Side-chain replacements in a minibinder against methylated-DNA--protein-cysteine methyltransferase

The target is methylated-DNA--protein-cysteine methyltransferase from Campylobacteraceae.

Target sequence: MQKSYMKTPVGNLEIMADEIGIREINFTNNFINLDTKNTHIKKCIKELNEYFSGNLREFSVNLHIVATQFQRSVYEALLCIKYGKTATYGDIAKMINLPKSYRAVGNANSKNKIPIIIPCHRIVSQNSIGGYSGGIEIKKFLLDLESKFN

Starting binder: KKKKKKKKKKLYRKYKRQLRRYRRQLNSGDFSDGGKKNQGDFLEIRIEFLERRLERFANGGDSPWIVFEDEQ

This is the structural model for those sequences.
């Protein structure tokens, strides 16, 4: 597993990948200037820079996602929610044909190892923005960014 | 350029093949390749996901290879 760091408007990101694709993106206070040879990390950094500049609508970097079958279904549903759009936890539960599973959907969303690219920030509560593993300020930033450039 | 087109075409064929397999399973109700109680519930979202991936090729976009590995 290889890693690199990048600076962004929402703070530093730690990006981890293997030979298959991106494994994790972590919000961190750390920064180490690592010269990576992993092509997935290089592409990820390029695309994240484009995303934060408002110049990217869809990510094309390869992903390697380890998940239960239920979590996979939630992340597949998330990846169907387009840039600048949001869905409720109930919407996601309906998409995966388990309409009463909204609490479990929230749990799977909070365990997302690849935020931003798997757009867990696009799930909101019916009457509020809801929570976010990286903190509500980052979630607001991402949603405002996407609303501005949509 | 030539390598990128070849990789893109190979990925398109992979997604198309997987989509066809899932559609057959959904239509027949046959989950013989390791299906579990909830797998039929997930086939529709798996199909929609693959359809969205394939749309990106039709629009000239680059589509990522997304590998899901089962958590043990």
């Amino acid at each position: 597993m290889q890693k690199s760091y990048m600076k962004t408007p929402v703070g530093n990101l730690e990006i981890m990948a293997d030979e298959i694709g991106i494994r994790e993106i972590n919000f961190t206070n750390n920064f180490i200037n690592l010269d990576t040879k992993n092509t997935h990390i290089k592409k990820c950094i390029k695309e994240l820079n484009e995303y934060f500049s408002g110049n990217l609508r869809e990510f094309s970097v390869n992903l390697h996602i380890v998940a239960t079958q239920f979590q996979r279904s939630v992340y597949e549903a998330l990846l169907c929610i387009k840039y600048g759009k949001t869905a409720t936890y109930g919407d996601i539960a309906k998409m995966i044909n388990l309409p009463k599973s909204y609490r479990a959907v929230g749990n799977a969303n909070s365990k997302n190892k690849i935020p931003i690219i798997i757009p867990c920030h696009r799930i909101v509560s019916q009457n509020s923005i809801g929570g976010y593993s990286g903190g509500i300020e980052i979630k607001k930033f991402l949603l405002d960014l996407e609303s501005k450039f949509n | 350029k030539k390598k990128k087109k070849k990789k893109k075409k190979k990925l398109y064929r992979k997604y198309k093949r997987q989509l066809r397999r899932y559609r057959r399973q959904l239509n027949s109700g046959d989950f013989s390749d390791g299906g579990k109680k909830n797998q039929g519930d997930f086939l529709e979202i798996r199909i929609e996901f693959l359809e969205r991936r394939l749309e990106r090729f039709a629009n000239g976009g680059d589509s990522p290879w997304i590998v899901f590995e089962d958590e043990q």

All structures and outcomes here are computed predictions, untested by experiment.

Binder Glu44 hydrogen-bonds to target Asn97. Up, down, or flat: how does E44V affect predicted binding?

Prediction: Down, by a lot. The binder has no reliable placement on the target. Valine cannot form that side-chain bond and suits a helix less well, and either could explain the loss. The starting binder remains the best design so far.

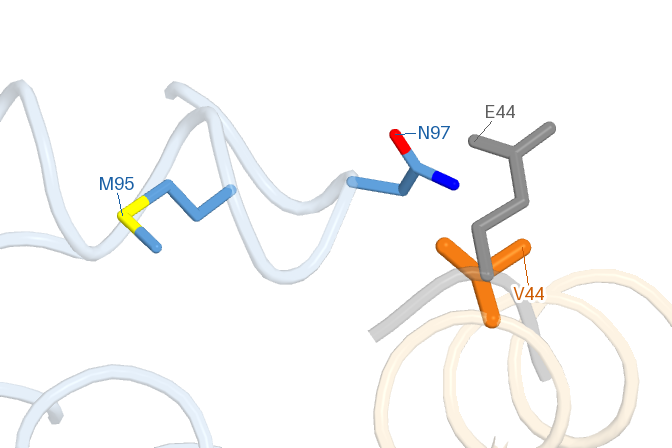
E44V near target Met95 and Asn97, with the old side chain gray, the new one orange and target residues blue. Dashes in these pictures mark polar contacts in a single prediction; the discussion ignores those that don't recur across predictions.

Binder Arg52, in the second helix, rests against target Cys80, near the like-charged target Lys82. Does R52Y impair predicted binding?

Prediction: No; binding stays about the same. Tyr52 touches target Cys80 and Lys82 and hydrogen-bonds to target Glu58. However, binder Glu48 leaves target Cys80, and binder Asp62 loses its salt bridge to target Lys43. Gains and losses may cancel, and Arg52 stays.

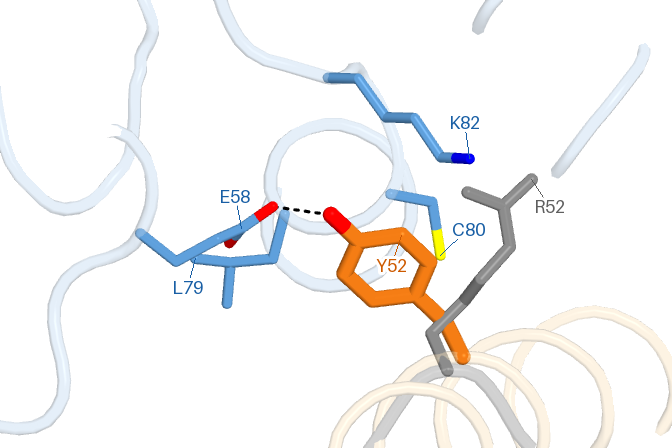
R52Y with target Glu58, Leu79, Cys80 and Lys82.

Binder Lys14 has no lasting target contact, Phe49 lies against target Glu76 and Leu79, and binder Glu71 follows target Val66, Ala67 and Thr68. Is K14F/F49Y/E71I expected to bind more strongly or more weakly than the best design so far?

Prediction: Much more weakly, and it is dropped. No dependable complex emerges, and this variant alone cannot show which replacement is responsible.

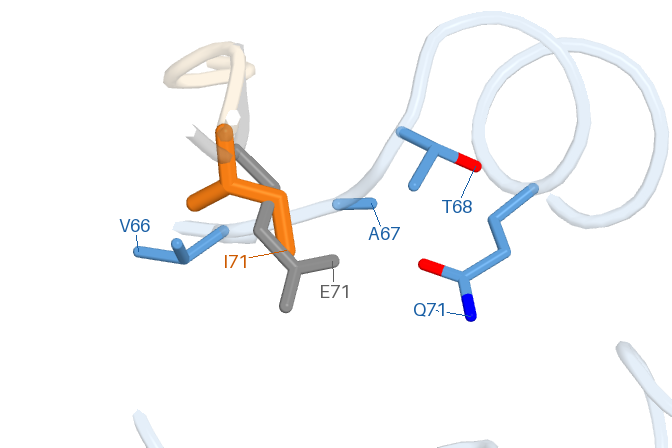
E71I with target Val66, Ala67, Thr68 and Gln71.

Binder Arg46, in the second helix, hydrogen-bonds to target Gln69 and Ser73, lies beside target Arg72 and forms a salt bridge with target Glu76. Statement: R46L would impair modelled recognition of the target. True?

Prediction: True, severely, so Arg46 stays. The binding position becomes uncertain, probably because leucine supplies neither the charge nor the hydrogen bonds for this polar patch.

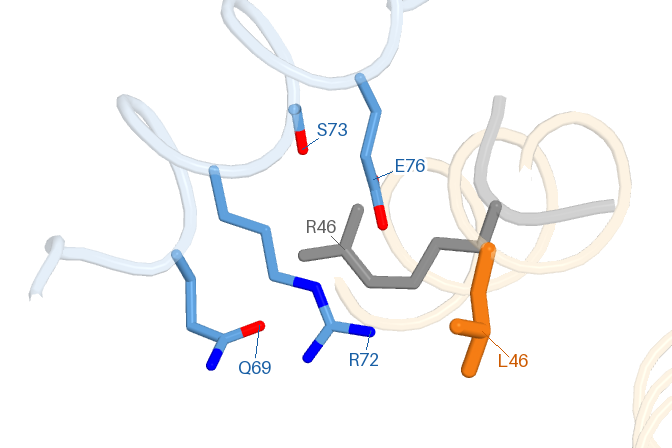
R46L with target Gln69, Arg72, Ser73 and Glu76.

Binder Phe49 touches target Glu76 and Leu79, while binder Arg56 pairs with target Glu58 and bonds to the backbone of target Phe59. Glu69, in the binder's strand, hydrogen-bonds to target His64 and the neighboring backbone. Does F49I/R56V/E69K send predicted binding up, send it down, or leave it flat?

Prediction: Far down, with no trustworthy placement, and nothing is kept. An aromatic ring and a salt bridge disappear while a charge reverses; any of these could contribute.

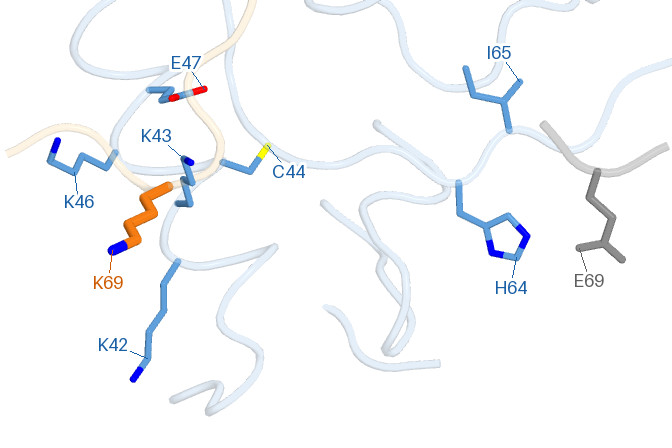
E69K with target Lys42, Lys43, Cys44, Lys46, Glu47, His64 and Ile65.

Binder Asp41 makes a backbone hydrogen bond with target Asn97, binder Phe49 meets target Glu76 and Leu79, and binder Ile66 touches target Leu63. Does D41P/F49L/I66H impair predicted binding?

Prediction: Yes, greatly, and it is discarded. The complex is poorly defined. Proline may distort the second helix, while leucine and histidine may fit the nonpolar contacts less well, but these effects cannot be separated.

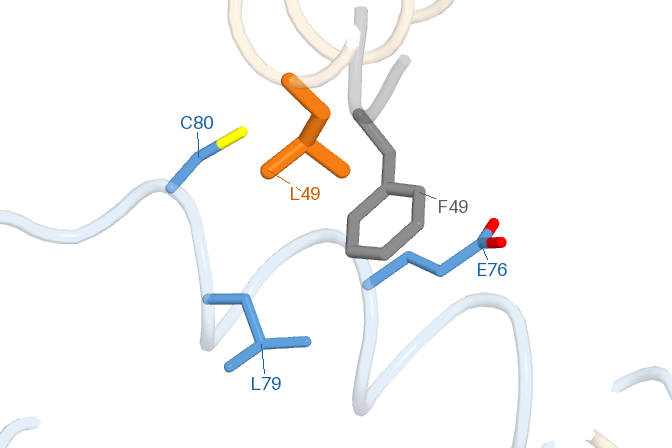
F49L with target Glu76, Leu79 and Cys80.

Binder Phe57, in the second helix, makes no persistent contact with the target. Which better describes F57N: a stronger predicted binder than the best design so far, or a weaker one?

Prediction: A much weaker one, with no reliable binding position, so Phe57 stays. Interface contacts do not explain this. The ring may support the binder's own fold in a way that small, polar asparagine cannot.

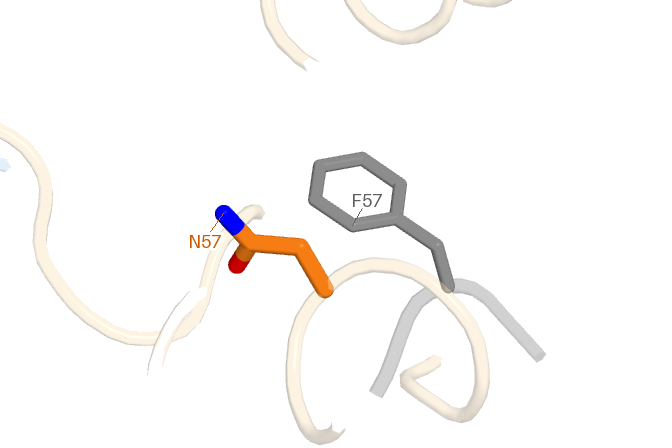
F57N, with no target residue close enough to draw.

Binder Arg46 engages target Gln69, Arg72, Ser73 and Glu76. In the binder's loops, Pro64 touches target Ser60 and Glu71 follows target Val66 through Thr68. Statement: R46A/P64G/E71V would impair modelled recognition. True?

Prediction: True, and it is not carried forward. Ala46 only grazes target Met95, Gly64 has no lasting contact, and Val71 still holds target Val66 and Ala67. The binder shifts: its Phe42 leaves target Gln69, Phe70 and Ser73 for Asp91 and Met95, and its Asp41 pairs with target Lys85. Losing the arginine may release the helix, though the other replacements could contribute.

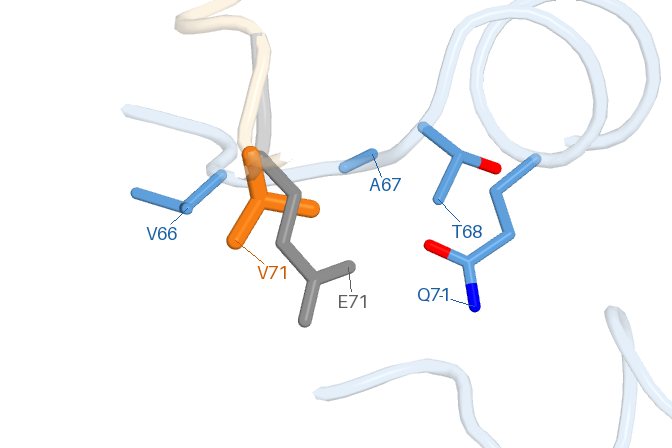
E71V with target Val66, Ala67, Thr68 and Gln71.

Binder Arg46 and Phe49 both meet target Glu76, while binder Glu71 shares a backbone hydrogen bond with target Ala67. Up, down, or flat: how does R46A/F49Y/E71I affect predicted binding?

Prediction: Down, so it is set aside. Ile71 preserves the old contacts, Ala46 merely brushes target Met95, and Tyr49 lies against target Glu76, Ala77, Cys80 and Met95. Binder Phe42 moves again, to target Asp91, Lys94 and Met95. Both shifted variants contain R46A, suggesting that arginine holds the helix in position.

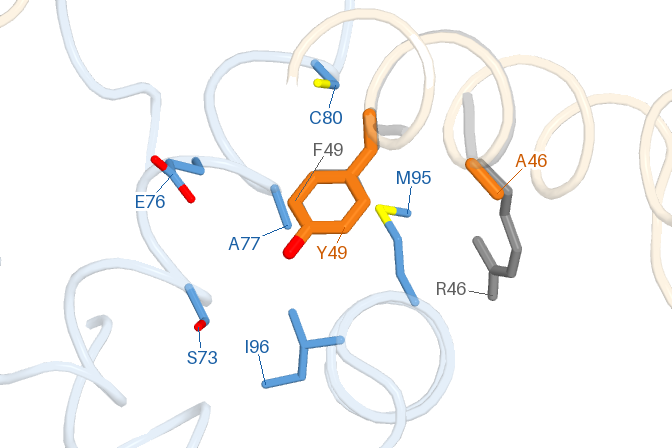
F49Y and R46A with target Ser73, Glu76, Ala77, Cys80, Met95 and Ile96.

Binder Phe49 sets its ring against Glu76 and Leu79 on a target helix. Does F49M alone impair predicted binding?

Prediction: Yes, severely, and Phe49 stays. No convincing complex forms. Methionine is nonpolar but flexible, so this site seems to need phenylalanine's flat, rigid shape as well as its hydrophobicity.

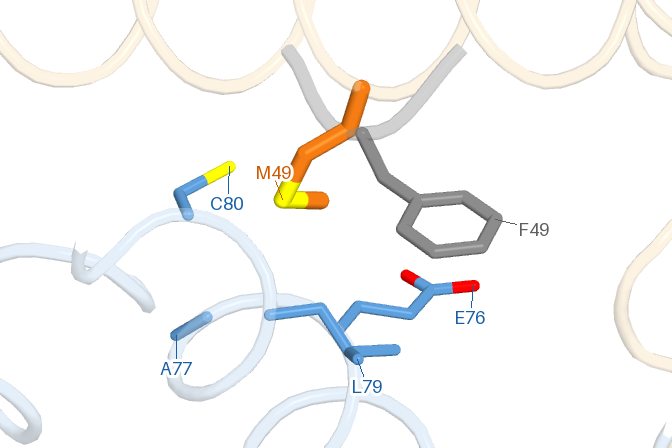
F49M with target Glu76, Ala77, Leu79 and Cys80.

Binder Phe42 nestles among target Gln69, Phe70, Ser73 and Leu98. Binder Arg56 pairs with target Glu58, and binder Glu69 bonds to target His64. Is F42L/R56M/E69D a stronger or weaker predicted binder than the best design so far?

Prediction: A far weaker one, uncertain in placement and not retained. Leucine may underfill the ring's site, methionine cannot form the salt bridge, and aspartate has less reach. Their separate costs are unknown.

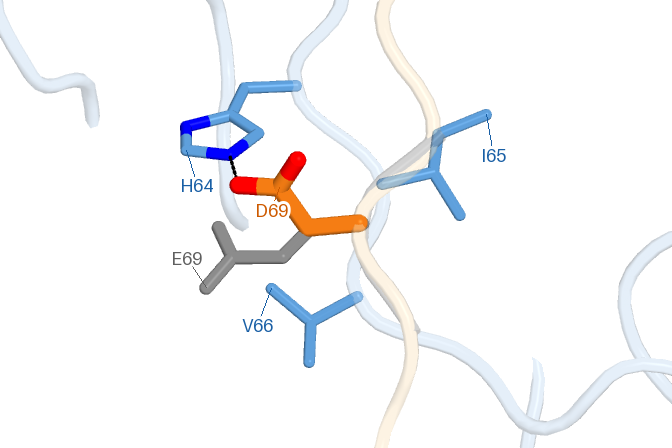
E69D with target His64, Ile65 and Val66.

Binder Phe42 sits by target Phe70 and Leu98. Along the binder's strand, Ile66 touches target Leu63, and Glu69 meets target His64 and Val66. Statement: F42I/I66L/E69V would impair modelled recognition. True?

Prediction: True, by a wide margin, and it is rejected. The binder finds no dependable position. Altered nonpolar shapes or the missing hydrogen bond to target His64 could be responsible.

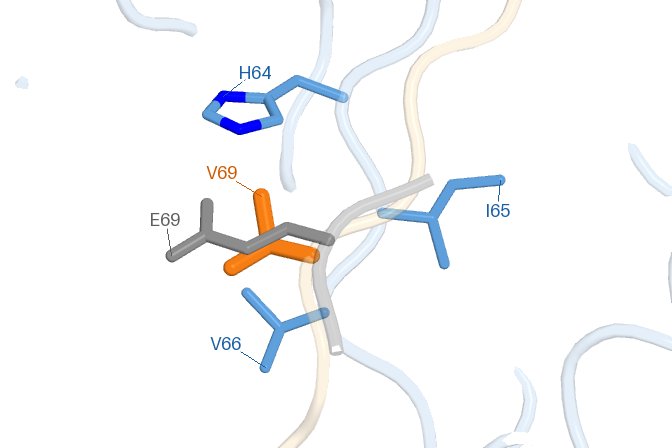
E69V with target His64, Ile65 and Val66.

Binder Lys14, in the first helix, has no regular target partner. Binder Glu69 bonds to target His64 and rests against it and Val66, while binder Glu71 follows target Val66 through Thr68. Up, down, or flat: how does K14F/E69T/E71I affect predicted binding?

Prediction: Up, making this the best design so far. Thr69 packs less but keeps the hydrogen bonds to target His64 and to the backbone of Ile65 and Ala67. Ile71 preserves the old contacts, Phe14 stays off the interface, and binder Ile66 gains contact with target Ile65. Threonine and isoleucine branch near the backbone and favor extended chains, which may steady the strand pairing, though no single replacement can be credited. The earlier K14F/F49Y/E71I fared far worse, suggesting that F49Y hurts, E69T helps, or both.

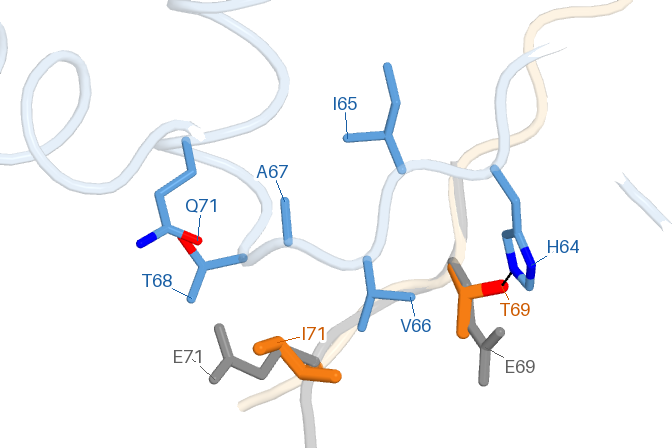
E69T and E71I with target His64, Ile65, Val66, Ala67, Thr68 and Gln71.

In this new background, binder Arg53 in the second helix only grazes target Leu79. Does R53M impair predicted binding?

Prediction: No, it improves binding, and R53M joins the best design so far. Met53 makes no lasting target contact, so contacts do not explain the gain. Removing a charge may ease repulsion within an arginine-rich helix.

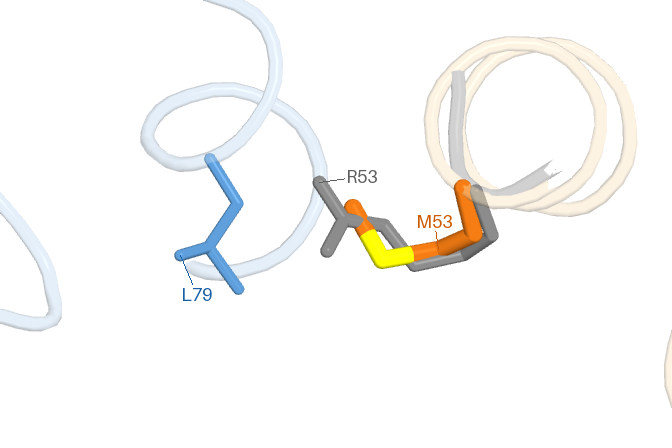
R53M with target Leu79.

Binder Phe49 meets target Glu76 and Leu79. Binder Trp65 rests on target Asn62 and pairs with the backbone of target Leu63, while binder Asp70 hydrogen-bonds to target Gln69. Is F49Y/W65G/D70E expected to bind more strongly or more weakly than the best design so far?

Prediction: Much more weakly, without a well-defined complex, and it is dropped. Glycine may loosen the loop entering the strand, but the added hydroxyl or longer acid could also matter.

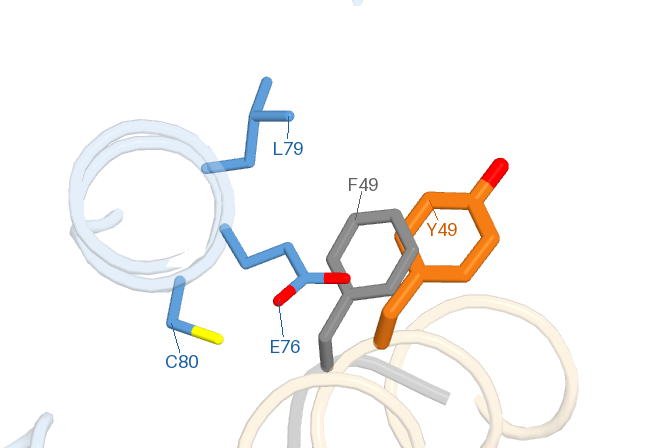
F49Y with target Glu76, Leu79 and Cys80.

Binder Arg46 still bonds to target Gln69, lies against target Arg72 and pairs with target Glu76. Statement: R46K would impair modelled recognition. True?

Prediction: True, greatly, so Arg46 stays. Lys46 scarcely reaches target Met95, and binder Phe42 slides to target Asp91, Lys94 and Met95, much as in the alanine variants. Positive charge alone seems insufficient; arginine's reach and broad hydrogen-bonding tip probably matter.

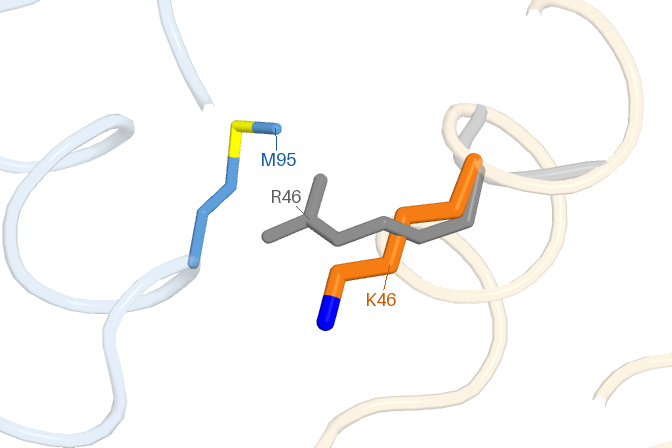
R46K with target Met95.

Binder Phe49 touches target Glu76 and Leu79, binder Met53 has no regular target partner, and binder Asp70 bonds to target Gln69. Does predicted binding go up, go down, or stay flat with F49Y/M53Q/D70E?

Prediction: Down, steeply, and nothing is kept. Tyr49 and Glu70 retain the old contacts, Gln53 remains off the interface, and only the contact between binder Asp62 and target Ser60 disappears. The contacts do not explain so large a decline.

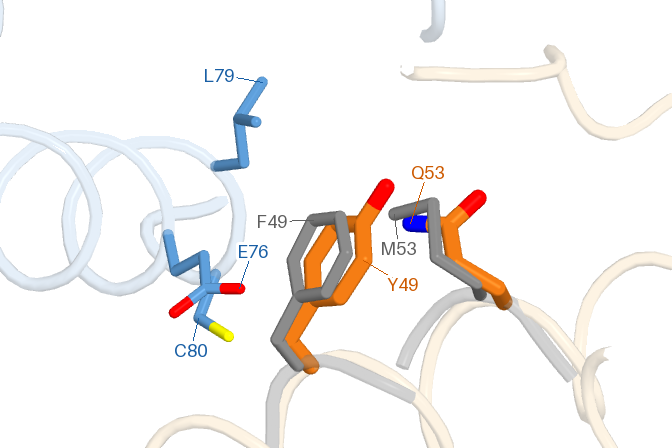
F49Y and M53Q with target Glu76, Leu79 and Cys80.

Binder Ile45 fits among target Ser73, Glu76, Ala77 and Ile96, and binder Phe49 meets target Glu76 and Leu79. From the binder's strand, Phe68 reaches target Ile65, Arg72 and Glu76. Does I45G/F49V/F68Y impair predicted binding?

Prediction: Yes, severely, and it is discarded. No reliable placement remains. Glycine and valine probably remove packing and weaken the helix, and tyrosine adds a hydroxyl that may not fit, but their shares are unresolved.

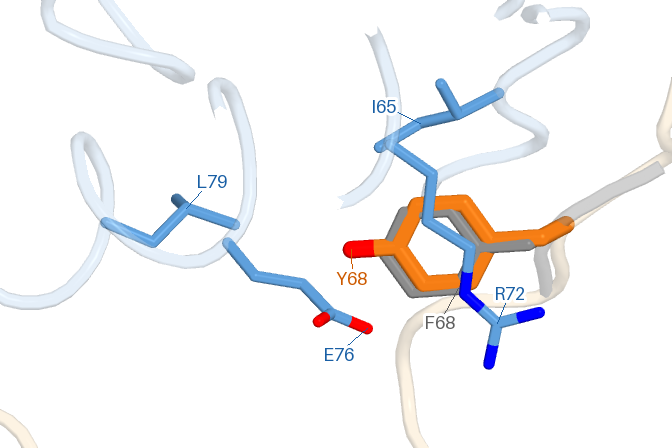
F68Y with target Ile65, Arg72, Glu76 and Leu79.

The best design overall carries K14F/R53M/E69T/E71I. It is predicted to bind better than the starting binder, with a confidently modelled interface.

Final binder: KKKKKKKKKKLYRFYKRQLRRYRRQLNSGDFSDGGKKNQGDFLEIRIEFLERMLERFANGGDSPWIVFTDIQ

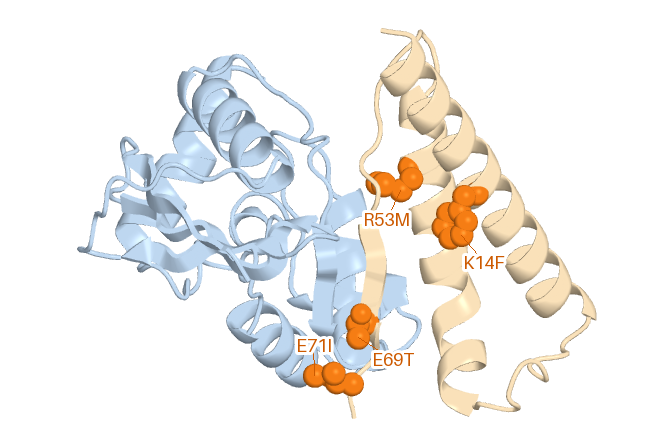
The whole final complex, with the target pale blue, the binder pale orange and side chains that differ from the start as orange spheres.

The predictions favor a binder that lays a helix against the target's helical face and pairs a strand with target Leu63 through Ala67. On the binder's helix, they favor phenylalanine at 42 beside target Phe70 and Leu98, isoleucine at 45 beside target Ala77 and Ile96, and phenylalanine at 49 beside target Glu76 and Leu79. Polar links come from binder Glu44 to target Asn97, binder Arg46 to target Gln69 and Glu76, and binder Arg56 to target Glu58. Single replacements support Glu44, Arg46 and Phe49 directly; the others rest on contacts and combined replacements. Position 52 accepts arginine or tyrosine.

Along the binder's strand and flanking loops, the predictions favor backbone pairing through Trp65, Val67, Thr69 and Ile71, with Ile66 and Phe68 supplying nonpolar packing. A branched, hydrogen-bonding side chain at 69 and a branched, nonpolar one at 71 do well together, alongside Phe14. Away from direct contact, Met53 and Phe57 are favored. The replacements to avoid in the binder are valine at 44, asparagine at 57, and any of those tried for Arg46 or Phe49, including ones as similar as lysine for the arginine or methionine for the phenylalanine.